The target is Prp, a cysteine protease from Bacillota that helps mature a ribosomal protein. The patch studied here poses a mixed chemical problem. Two target tyrosines, Tyr55 and Tyr66, offer broad aromatic faces, with Val14 adding a greasy spot nearby. Around them lie charged residues of both signs, Glu7, Glu12, Arg9 and Arg10, and a polar loop edge at Asn68 and His69. A binder must cover the greasy surface without leaving charged or polar groups poorly matched.

The binder is a nanobody, a single antibody domain that reaches its target through three variable loops. Both chains are numbered sequentially from their first residue. Structures and outcomes alike are computed: every gain or loss described below is a forecast about binding, and no experiment has tested it.

Target sequence: MIDIKVERRRKEFVITITGHAQYAEPGKDIVCSAISALFENLIQSIEELTGACIYHDQTEGWHQIYGNHAEDDAILLVESFRLGCMSIASAYPDHVQCAYMKKG

Starting nanobody: QVQLQESGGGLVQAGGSLRLSCAASGHTDDIAIVGWFRQAPGKEREFVGAIILFIEKISYADSVKDRFTISRDNAKNTVYLEMNNLKPEDTAVYYCAAEENPRNDLGSPSIYTYWGQGTQVTVSS

Folding the sequences together gives this model.
Amino acid sequence: MIDIKVERRRKEFVITITGHAQYAEPGKDIVCSAISALFENLIQSIEELTGACIYHDQTEGWHQIYGNHAEDDAILLVESFRLGCMSIASAYPDHVQCAYMKKG
Amino acid sequence: QVQLQESGGGLVQAGGSLRLSCAASGHTDDIAIVGWFRQAPGKEREFVGAIILFIEKISYADSVKDRFTISRDNAKNTVYLEMNNLKPEDTAVYYCAAEENPRNDLGSPSIYTYWGQGTQVTVSS
């Protein structure tokens, strides 16, 4: 199962993606591919379209973005990512879950 | 504006331990990264380790892995560097540094905006 956590506090956000969908074999897993495409699009969009600074890490079974000093444009992109992930989780509930947490 | 104050340096025998503190004051909610660096005489400033505070991700230089530990006390706005099994090669001035923006290159001194004054650590053989 892929676990997606979206956390926000003031102008900070962190997105953590752990696990594997286990929907199909590696290289044929359309669920993993869909989440990965949304994640890569988010990184590129924040870096190219906003002024936000991010840390990001991508290793097998672990993906993370941490941003600070996020303005409305970066926050909108994070919300767009969250909606996309929720749509995939709704279509594949045994393989993906997505949680949103507003802190502090 | 952020101010950093190191403490805990001193003279210790090889094999001994020291715990350094980096106390932050000012707009501490703006800090994303705290790094530890050291500089021995005649050498360039060397990365020791860093923590990304919000996600608590800790990274170490290979030369100090398994001997040094970074931790924090949120209530005191303080980051610690616990140094164990100290060697003469660890002798240096130790600096803490802070940065408000998240970055991937944690080992580069150039990403850090705020620096402490440094504390001397001397390891006798």
């Amino acid at each position: 199962m892929i676990d997606i956590k979206v956390e926000r506090r003031r102008k900070e956000f962190v997105i953590t993606i752990t696990g594997h969908a286990q929907y199909a074999e590696p290289g044929k897993d359309i669920v993993c591919s869909a989440i990965s495409a949304l994640f890569e699009n988010l990184i590129q969009s924040i870096e190219e379209l906003t002024g936000a600074c991010i840390y990001h890490d991508q290793t097998e079974g672990w993906h993370q973005i941490y941003g600070n000093h996020a303005e409305d444009d970066a926050i909108l992109l994070v919300e767009s990512f969250r909606l996309g992930c929720m749509s995939i989780a709704s279509a594949y509930p045994d393989h993906v879950q997505c949680a949103y947490m507003k802190k502090g | 504006q952020v101010q950093l104050q190191e403490s805990g340096g001193g003279l210790v025998q090889a094999g001994g331990s020291l715990r350094l503190s980096c106390a932050a004051s000012g707009h501490t909610d703006d800090i994303a990264i705290v790094g530890w660096f050291r500089q021995a005489p005649g050498k360039e400033r060397e990365f020791v380790g860093a923590i990304i505070l919000f996600i608590e991700k800790i990274s170490y230089a290979d030369s100090v892995k398994d001997r040094f530990t970074i931790s924090r006390d949120n209530a005191k706005n303080t980051v610690y560097l616990e140094m164990n099994n100290l060697k003469p090669e660890d002798t240096a001035v130790y600096y803490c540094a802070a940065e408000e923006n998240p970055r991937n290159d944690l080992g580069s001194p150039s990403i850090y905006t705020y620096w402490g004054q440094g504390t001397q650590v001397t390891v006798s053989s």

In the starting model, Ile52, Phe54, Ile55 and Lys57 of the binder's second loop cover the strands around Tyr55 and Tyr66. Glu100, Asn101, Pro102 and Asn104 of its third loop reach the stretch from Cys53 to His56 and the loop at Asn68. Each design below alters the best one so far, called the parent.

### Design 1: T113S

This change, late in the binder's third loop, left predicted binding about level with the parent, which was kept. Thr113 had no lasting contact with the target, and neither did Ser113. Swapping one small hydroxyl side chain for another, away from the interface, probably gave the model little to respond to.

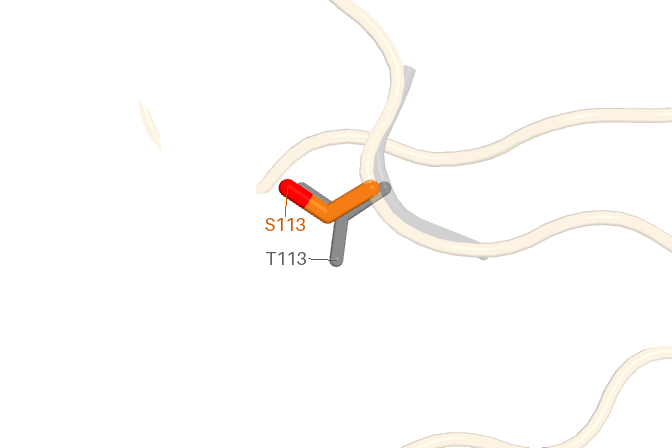
T113S, with the old side chain in gray and the new one in orange; no target residue, which would be blue, is close enough to be drawn. Only one of the repeated predictions is pictured each time, with dashes for its possible hydrogen bonds; the text counts only contacts that most of the models share.

### Design 2: I52V + F54Y + I55V + N104R

Together these four changes made the binder far less likely to bind, by the model, so the parent stayed. In the parent, Ile52 and Ile55 lay against the target's Tyr55 and Tyr66, Phe54 reached Arg9, Glu12, Val14 and Tyr66, and Asn104 hydrogen-bonded through its side chain to the backbone of His56. The variant's placement was too uncertain to read new contacts. Trimming both isoleucines may have cost greasy cover, but no single change can be blamed.

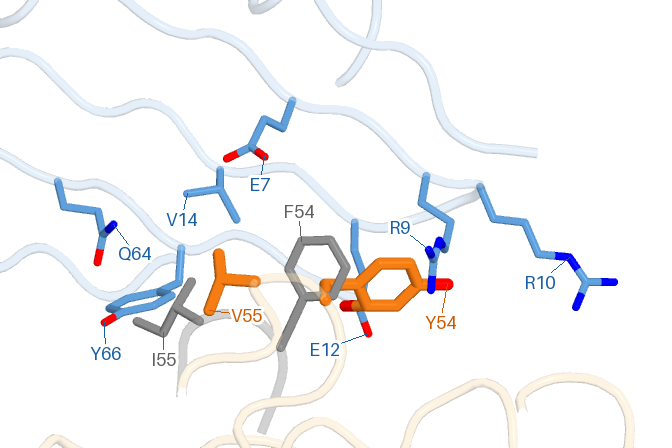
F54Y and I55V in the second loop, near the target's Arg9, Glu12, Val14 and Tyr66.

### Design 3: I52R + F54Y + I55L + R103S

This set ranked worse than the parent, which remained in place. It touched the same greasy cluster in the second loop, plus Arg103, which only grazed the target's Ile54 and Tyr55. Again the model gave no dependable placement. One plausible cost is Arg52, which puts a positive charge where Ile52 had rested on two tyrosines, though the other changes could also have contributed.

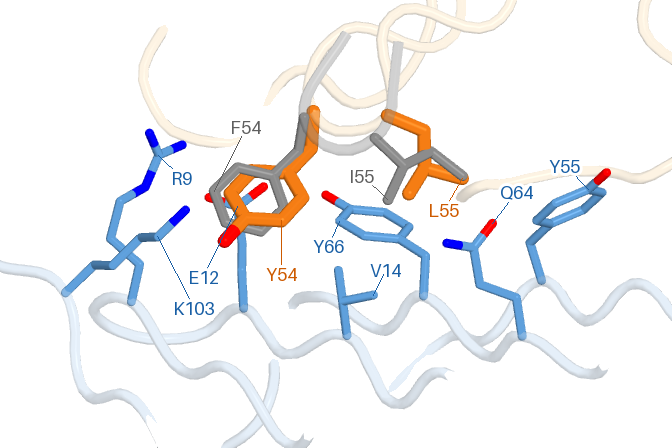
F54Y and I55L, near the target's Arg9, Glu12, Val14, Tyr55 and Tyr66.

### Design 4: A32I + I55H + N101H + N104H

The model expected this combination to hurt binding badly, and the parent was retained. Ala32, in the first loop, had only slight contact with Tyr66 and Asn68 of the target. Ile55 sat on Val14, Tyr55 and Tyr66, while Asn101 lay against Cys53. With no trustworthy pose for the variant, its contacts stay unknown. The polar ring of His55 is probably a poorer match for Val14 than isoleucine was, but three other changes came with it.

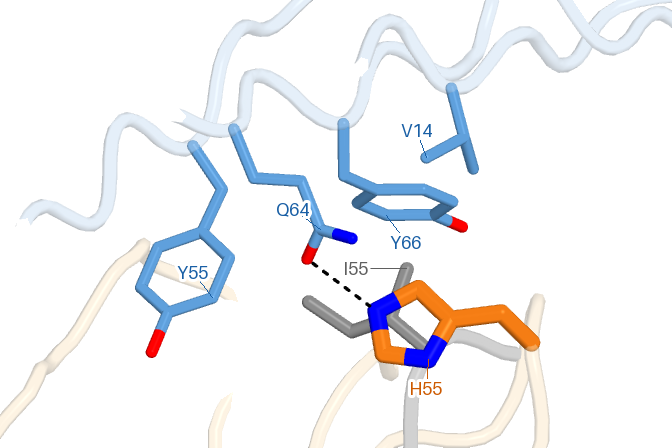
I55H, near the target's Val14, Tyr55, Gln64 and Tyr66.

### Design 5: D29P + I55F + K57R + N101F

Here too the predicted loss was large, and the parent was not replaced. Asp29 of the binder had lain near the target's Arg10, and Lys57 had rested on Tyr55 while pairing with the target's Asp57. Arg57 keeps the positive charge, so that pairing was not obviously given up. Removing the negative charge of Asp29 beside Arg10 may have been unhelpful, but the uncertain pose leaves the cause open.

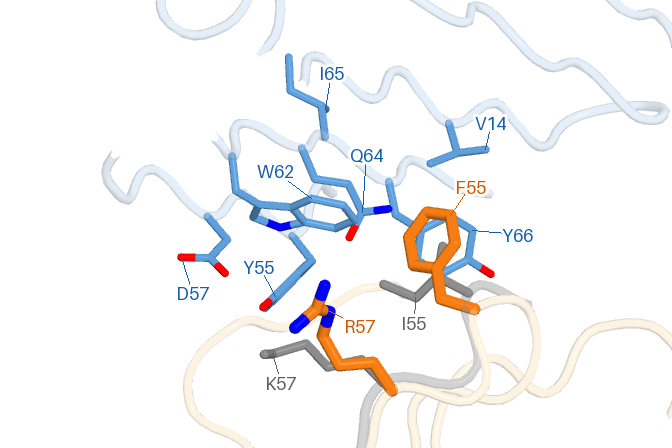
I55F and K57R, laid onto the earlier design's pose, near the target's Val14, Tyr55, Asp57 and Tyr66.

### Design 6: I55V + P102D

This pair ranked far worse, leaving the parent unchanged. Pro102, in the third loop, had been a central contact, nestled against the target from Cys53 to Tyr55 and from Tyr66 to Asn68. The model could not place the variant with confidence. Asp102 brings a negative charge to a surface that had received a greasy ring, which is a likely penalty, although the shortening of Ile55 cannot be separated from it.

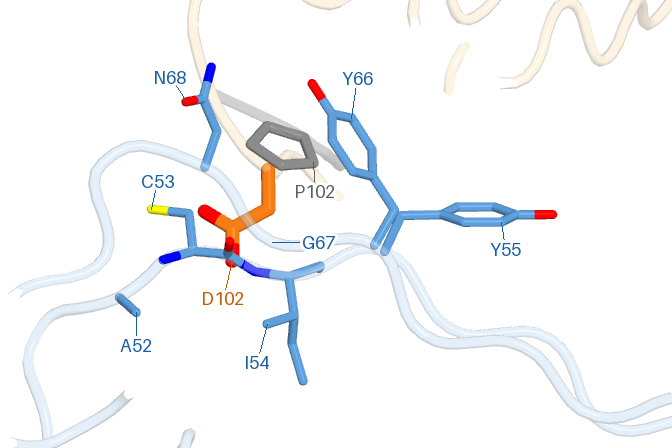
I55V's partner change, P102D, laid onto the earlier design's pose, near the target's Cys53, Ile54, Tyr55, Tyr66 and Asn68.

### Design 7: F54V

This single change is expected to help, and the design with Val54 became the new parent. Phe54 had touched the target's Arg9, Glu12, Val14 and Tyr66, whereas Val54 kept only Glu12 and Tyr66. The gain therefore came despite fewer neighbors, and the contacts do not explain it. Perhaps the bulky ring was never comfortable among these charged residues.

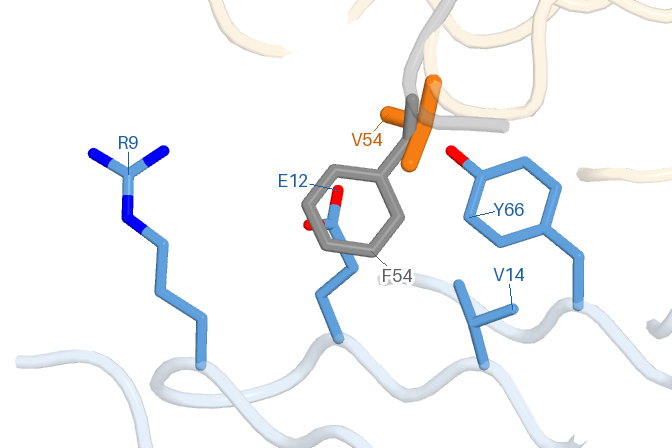
F54V, near the target's Arg9, Glu12, Val14 and Tyr66.

### Design 8: D30L + A32I + I55V + E100Y

Measured against the Val54 parent, this design was far less likely to bind, by the model, and was set aside. In that parent, Asp30 lay against the target's His69, Ala32 touched Tyr66, and the backbone of Glu100 hydrogen-bonded to His69. The new pose was unreliable. Replacing Asp30 with leucine removes a charged group from beside a polar histidine, a possible cost among several.

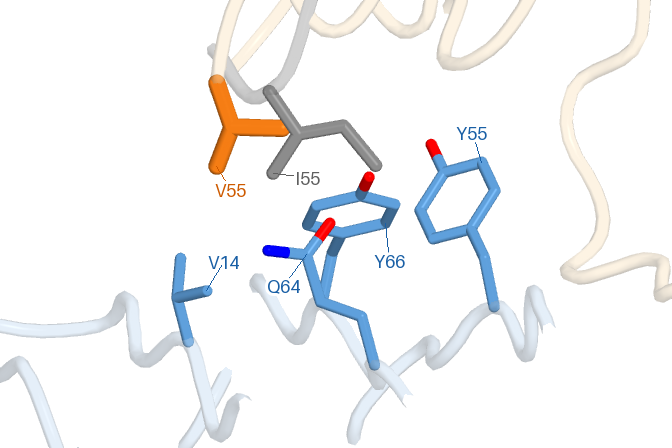
I55V, near the target's Val14, Tyr55, Gln64 and Tyr66.

### Design 9: N101R + P102F

The pair ranked better than the parent and was carried forward. Asn101 had touched Cys53, while Arg101 instead lay along the target's His69. Phe102 held on to Cys53, Ile54, Tyr55 and Tyr66, and its backbone gained a hydrogen bond to Asn68. Nearby, Asn104 gave up its contacts with Tyr55 and His56 and moved onto Cys53. An aromatic ring suits a surface flanked by two tyrosines, which may account for part of the gain, but the two changes were not tested apart.

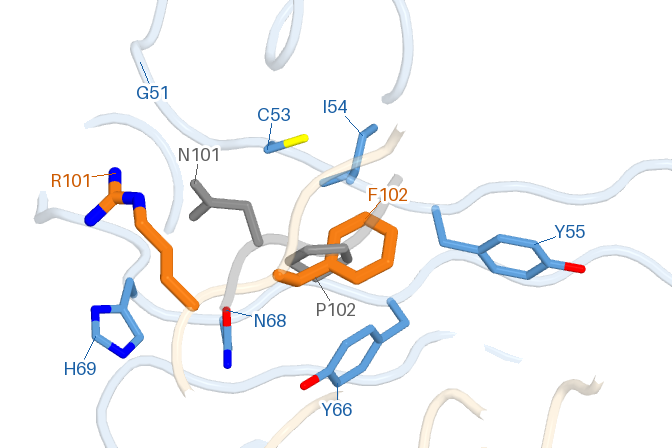
N101R and P102F, near the target's Cys53, Tyr55, Tyr66, Asn68 and His69.

### Design 10: E100V + N104F

This pair is expected to hurt binding strongly, so the parent with Arg101 and Phe102 stood. Yet the modelled contacts looked healthy: the backbone at position 100 still bonded to Asn68 and added His69, and Phe104 remained on Cys53 as Asn104 had. The contacts do not explain the loss. Both changes did replace a polar side chain with a greasy one.

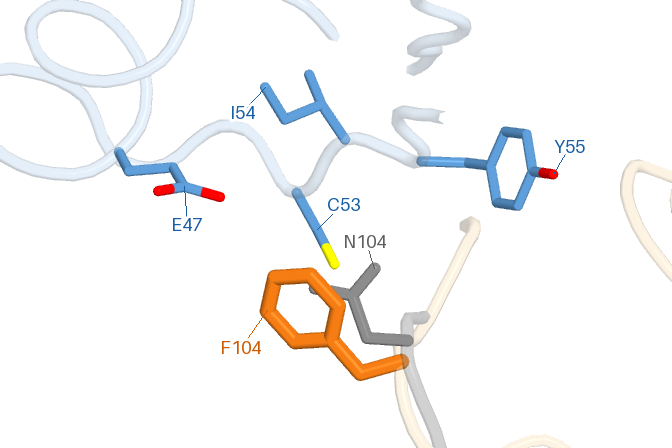
N104F, near the target's Glu47, Cys53, Ile54 and Tyr55.

### Design 11: R101Q + F102P

The model ranked this design worse than the parent, which was kept. Gln101 turned from His69 to Cys53. Pro102 still covered Ile54, Tyr55 and Tyr66 but lost the contact with Cys53 and the backbone hydrogen bond to Asn68. Ala32, Val54 and Asn104 picked up some contacts elsewhere, without rescuing the ranking. Losing the aromatic ring and the positive charge together fits the setback, though their shares are unknown.

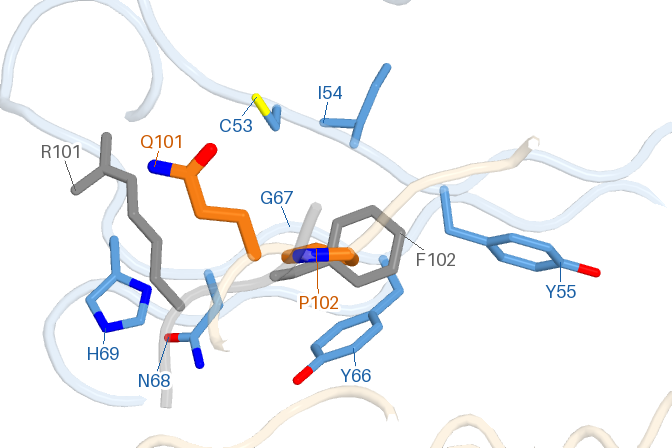
R101Q and F102P, near the target's Cys53, Tyr55, Tyr66, Asn68 and His69.

### Design 12: A32F + I52L + V54Y + F102S

These four changes produced a far worse ranking, and the parent held. Phe32 gained contact with the target's Tyr55 and Tyr66, and Ser102 made side-chain hydrogen bonds to the backbone of both tyrosines while keeping its own backbone bond to Asn68. Against that, Leu52 lost Tyr66, Ile55 lost Val14, and Ser102 no longer touched Tyr55 with its side chain packed against it. Small, polar serine probably replaces the greasy cover of Phe102 poorly, even with added hydrogen bonds.

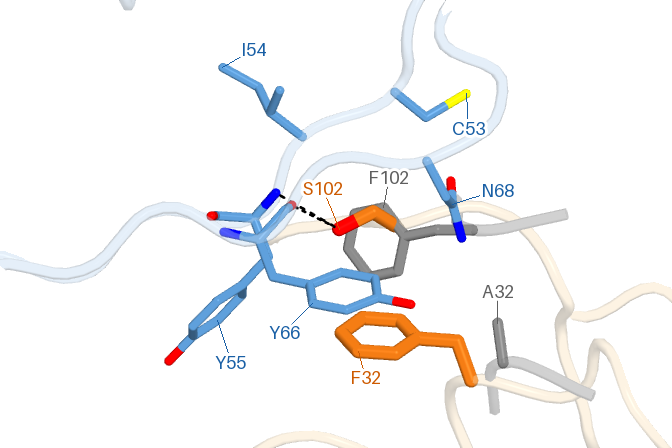
A32F and F102S, near the target's Cys53, Ile54, Tyr55, Tyr66 and Asn68.

### Design 13: I52N + E100H + R101T + R103Y

This combination was predicted to bind far less well, and the parent remained. In the parent, Ile52 covered both tyrosines, Arg101 lay on His69, and Arg103 only brushed Cys53. The variant had no dependable pose. Asn52 offers a polar group where a greasy one had met aromatic rings, and that is a reasonable suspect, but not an isolated one.

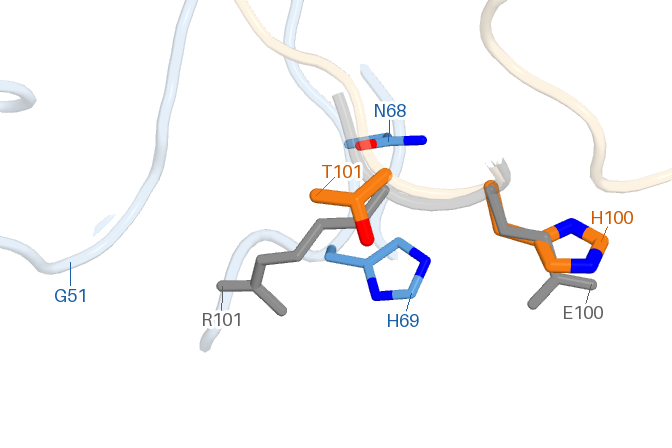
E100H and R101T, laid onto the earlier design's pose, near the target's Gly51, Asn68 and His69.

### Design 14: A32V + K57R + F102M + N104P

By the model this design was far less likely to bind, and the parent was kept. Many contacts survived or grew: Val32 settled on Tyr66, Arg57 paired with the target's Asp57, and Met102 matched every contact of Phe102. The visible loss was at position 104, where proline left Cys53 and merely skimmed Ile54. Met102 is greasy but not aromatic, which may matter against tyrosines; the contacts alone do not settle it.

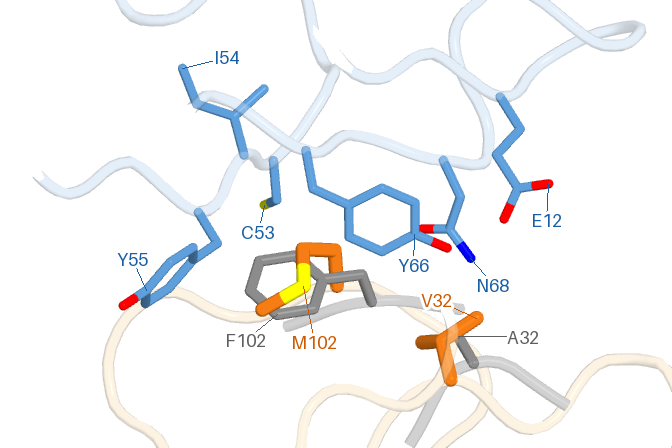
A32V and F102M, near the target's Cys53, Ile54, Tyr55, Tyr66 and Asn68.

### Design 15: E100D + P109A

The two changes left the ranking essentially where it was, so the parent was not replaced. Asp100 kept the backbone hydrogen bond to the target's Asn68, and position 109 had no steady contact before or after. Aspartate preserves the negative charge of glutamate in a shorter side chain, which fits the flat result.

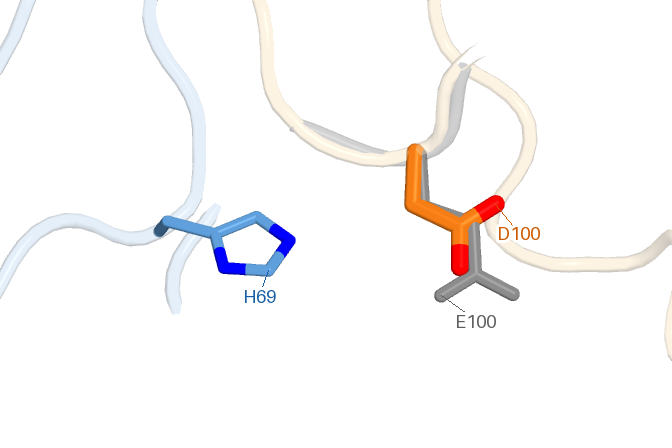
E100D, near the target's His69.

### Design 16: V54R + E100D + R103Q + P109A

This design ranked better than the parent, and all four changes were carried forward. Val54 had touched only Tyr66. Arg54 formed salt bridges with the target's Glu7 and Glu12 and also lay against Val14 and Tyr66. Asp100 kept its backbone bond to Asn68, and Gln103 skimmed Cys53 much as Arg103 had. Since E100D and P109A had just made no difference as a pair, the new charge pairing at position 54 is the likeliest source of the gain, though R103Q was not tested alone.

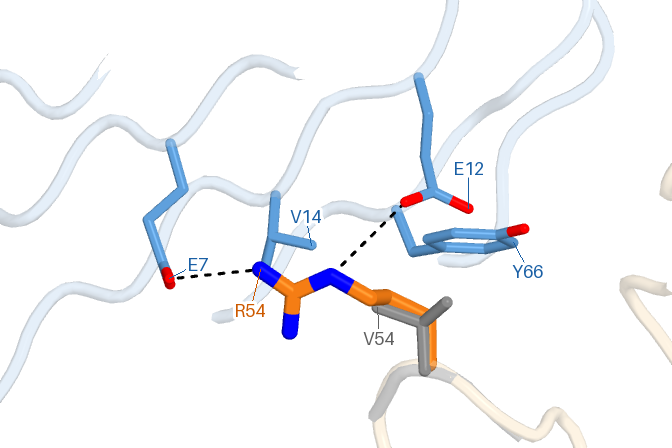
V54R, near the target's Glu7, Glu12, Val14 and Tyr66.

### The final design

The last design was the overall best, and the model ranked it far better than the starting nanobody, with a confident interface. It differs from the start by F54R, E100D, N101R, P102F, R103Q and P109A.

Final nanobody: QVQLQESGGGLVQAGGSLRLSCAASGHTDDIAIVGWFRQAPGKEREFVGAIILRIEKISYADSVKDRFTISRDNAKNTVYLEMNNLKPEDTAVYYCAAEDRFQNDLGSASIYTYWGQGTQVTVSS

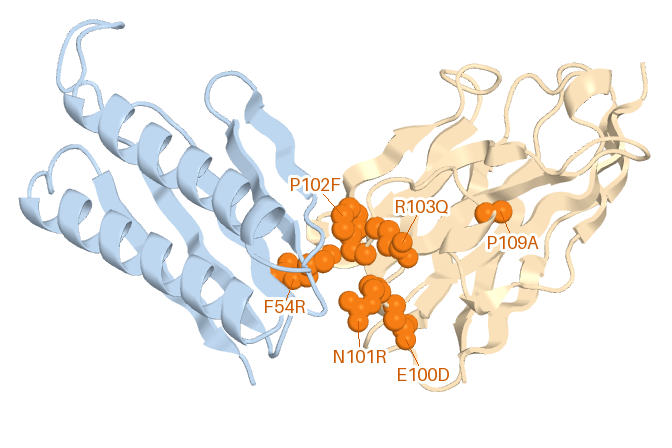
The whole final complex, with the target in pale blue, the binder in pale orange, and the side chains that differ from the start as orange spheres.

### What this target wants from a binder

The predictions favor a greasy center with well-placed charge at its edges. In the second loop, Ile52 and Ile55 cover the target's Tyr55, Tyr66 and Val14. Every replacement tried at either position sat in a losing design, so keeping both isoleucines is the safer choice, although neither was tested alone. Position 54 faces Glu7 and Glu12 and favors arginine; valine beat phenylalanine there, and tyrosine appeared only in losing sets. Lys57 is best kept, since arginine brought no visible benefit in mixed company.

In the third loop, position 102 favors phenylalanine against Cys53, Ile54 and the two tyrosines. Aspartate, serine, methionine and a return to proline all came in losing combinations. Arginine at 101 suits the neighborhood of His69, but its gain arrived together with Phe102. Position 100 seems to need an acidic residue, glutamate or aspartate, while its backbone bonds to Asn68. Asn104 is worth leaving alone, as arginine, histidine, phenylalanine and proline there all accompanied losses.

What to avoid, then, is polar or charged groups over the tyrosines, and larger side chains at Ala32, which never featured in a gain. Changes far from the target, such as those at 109 and 113, promise little. Most of these lessons come from grouped changes, so they are best treated as leads for single-change tests.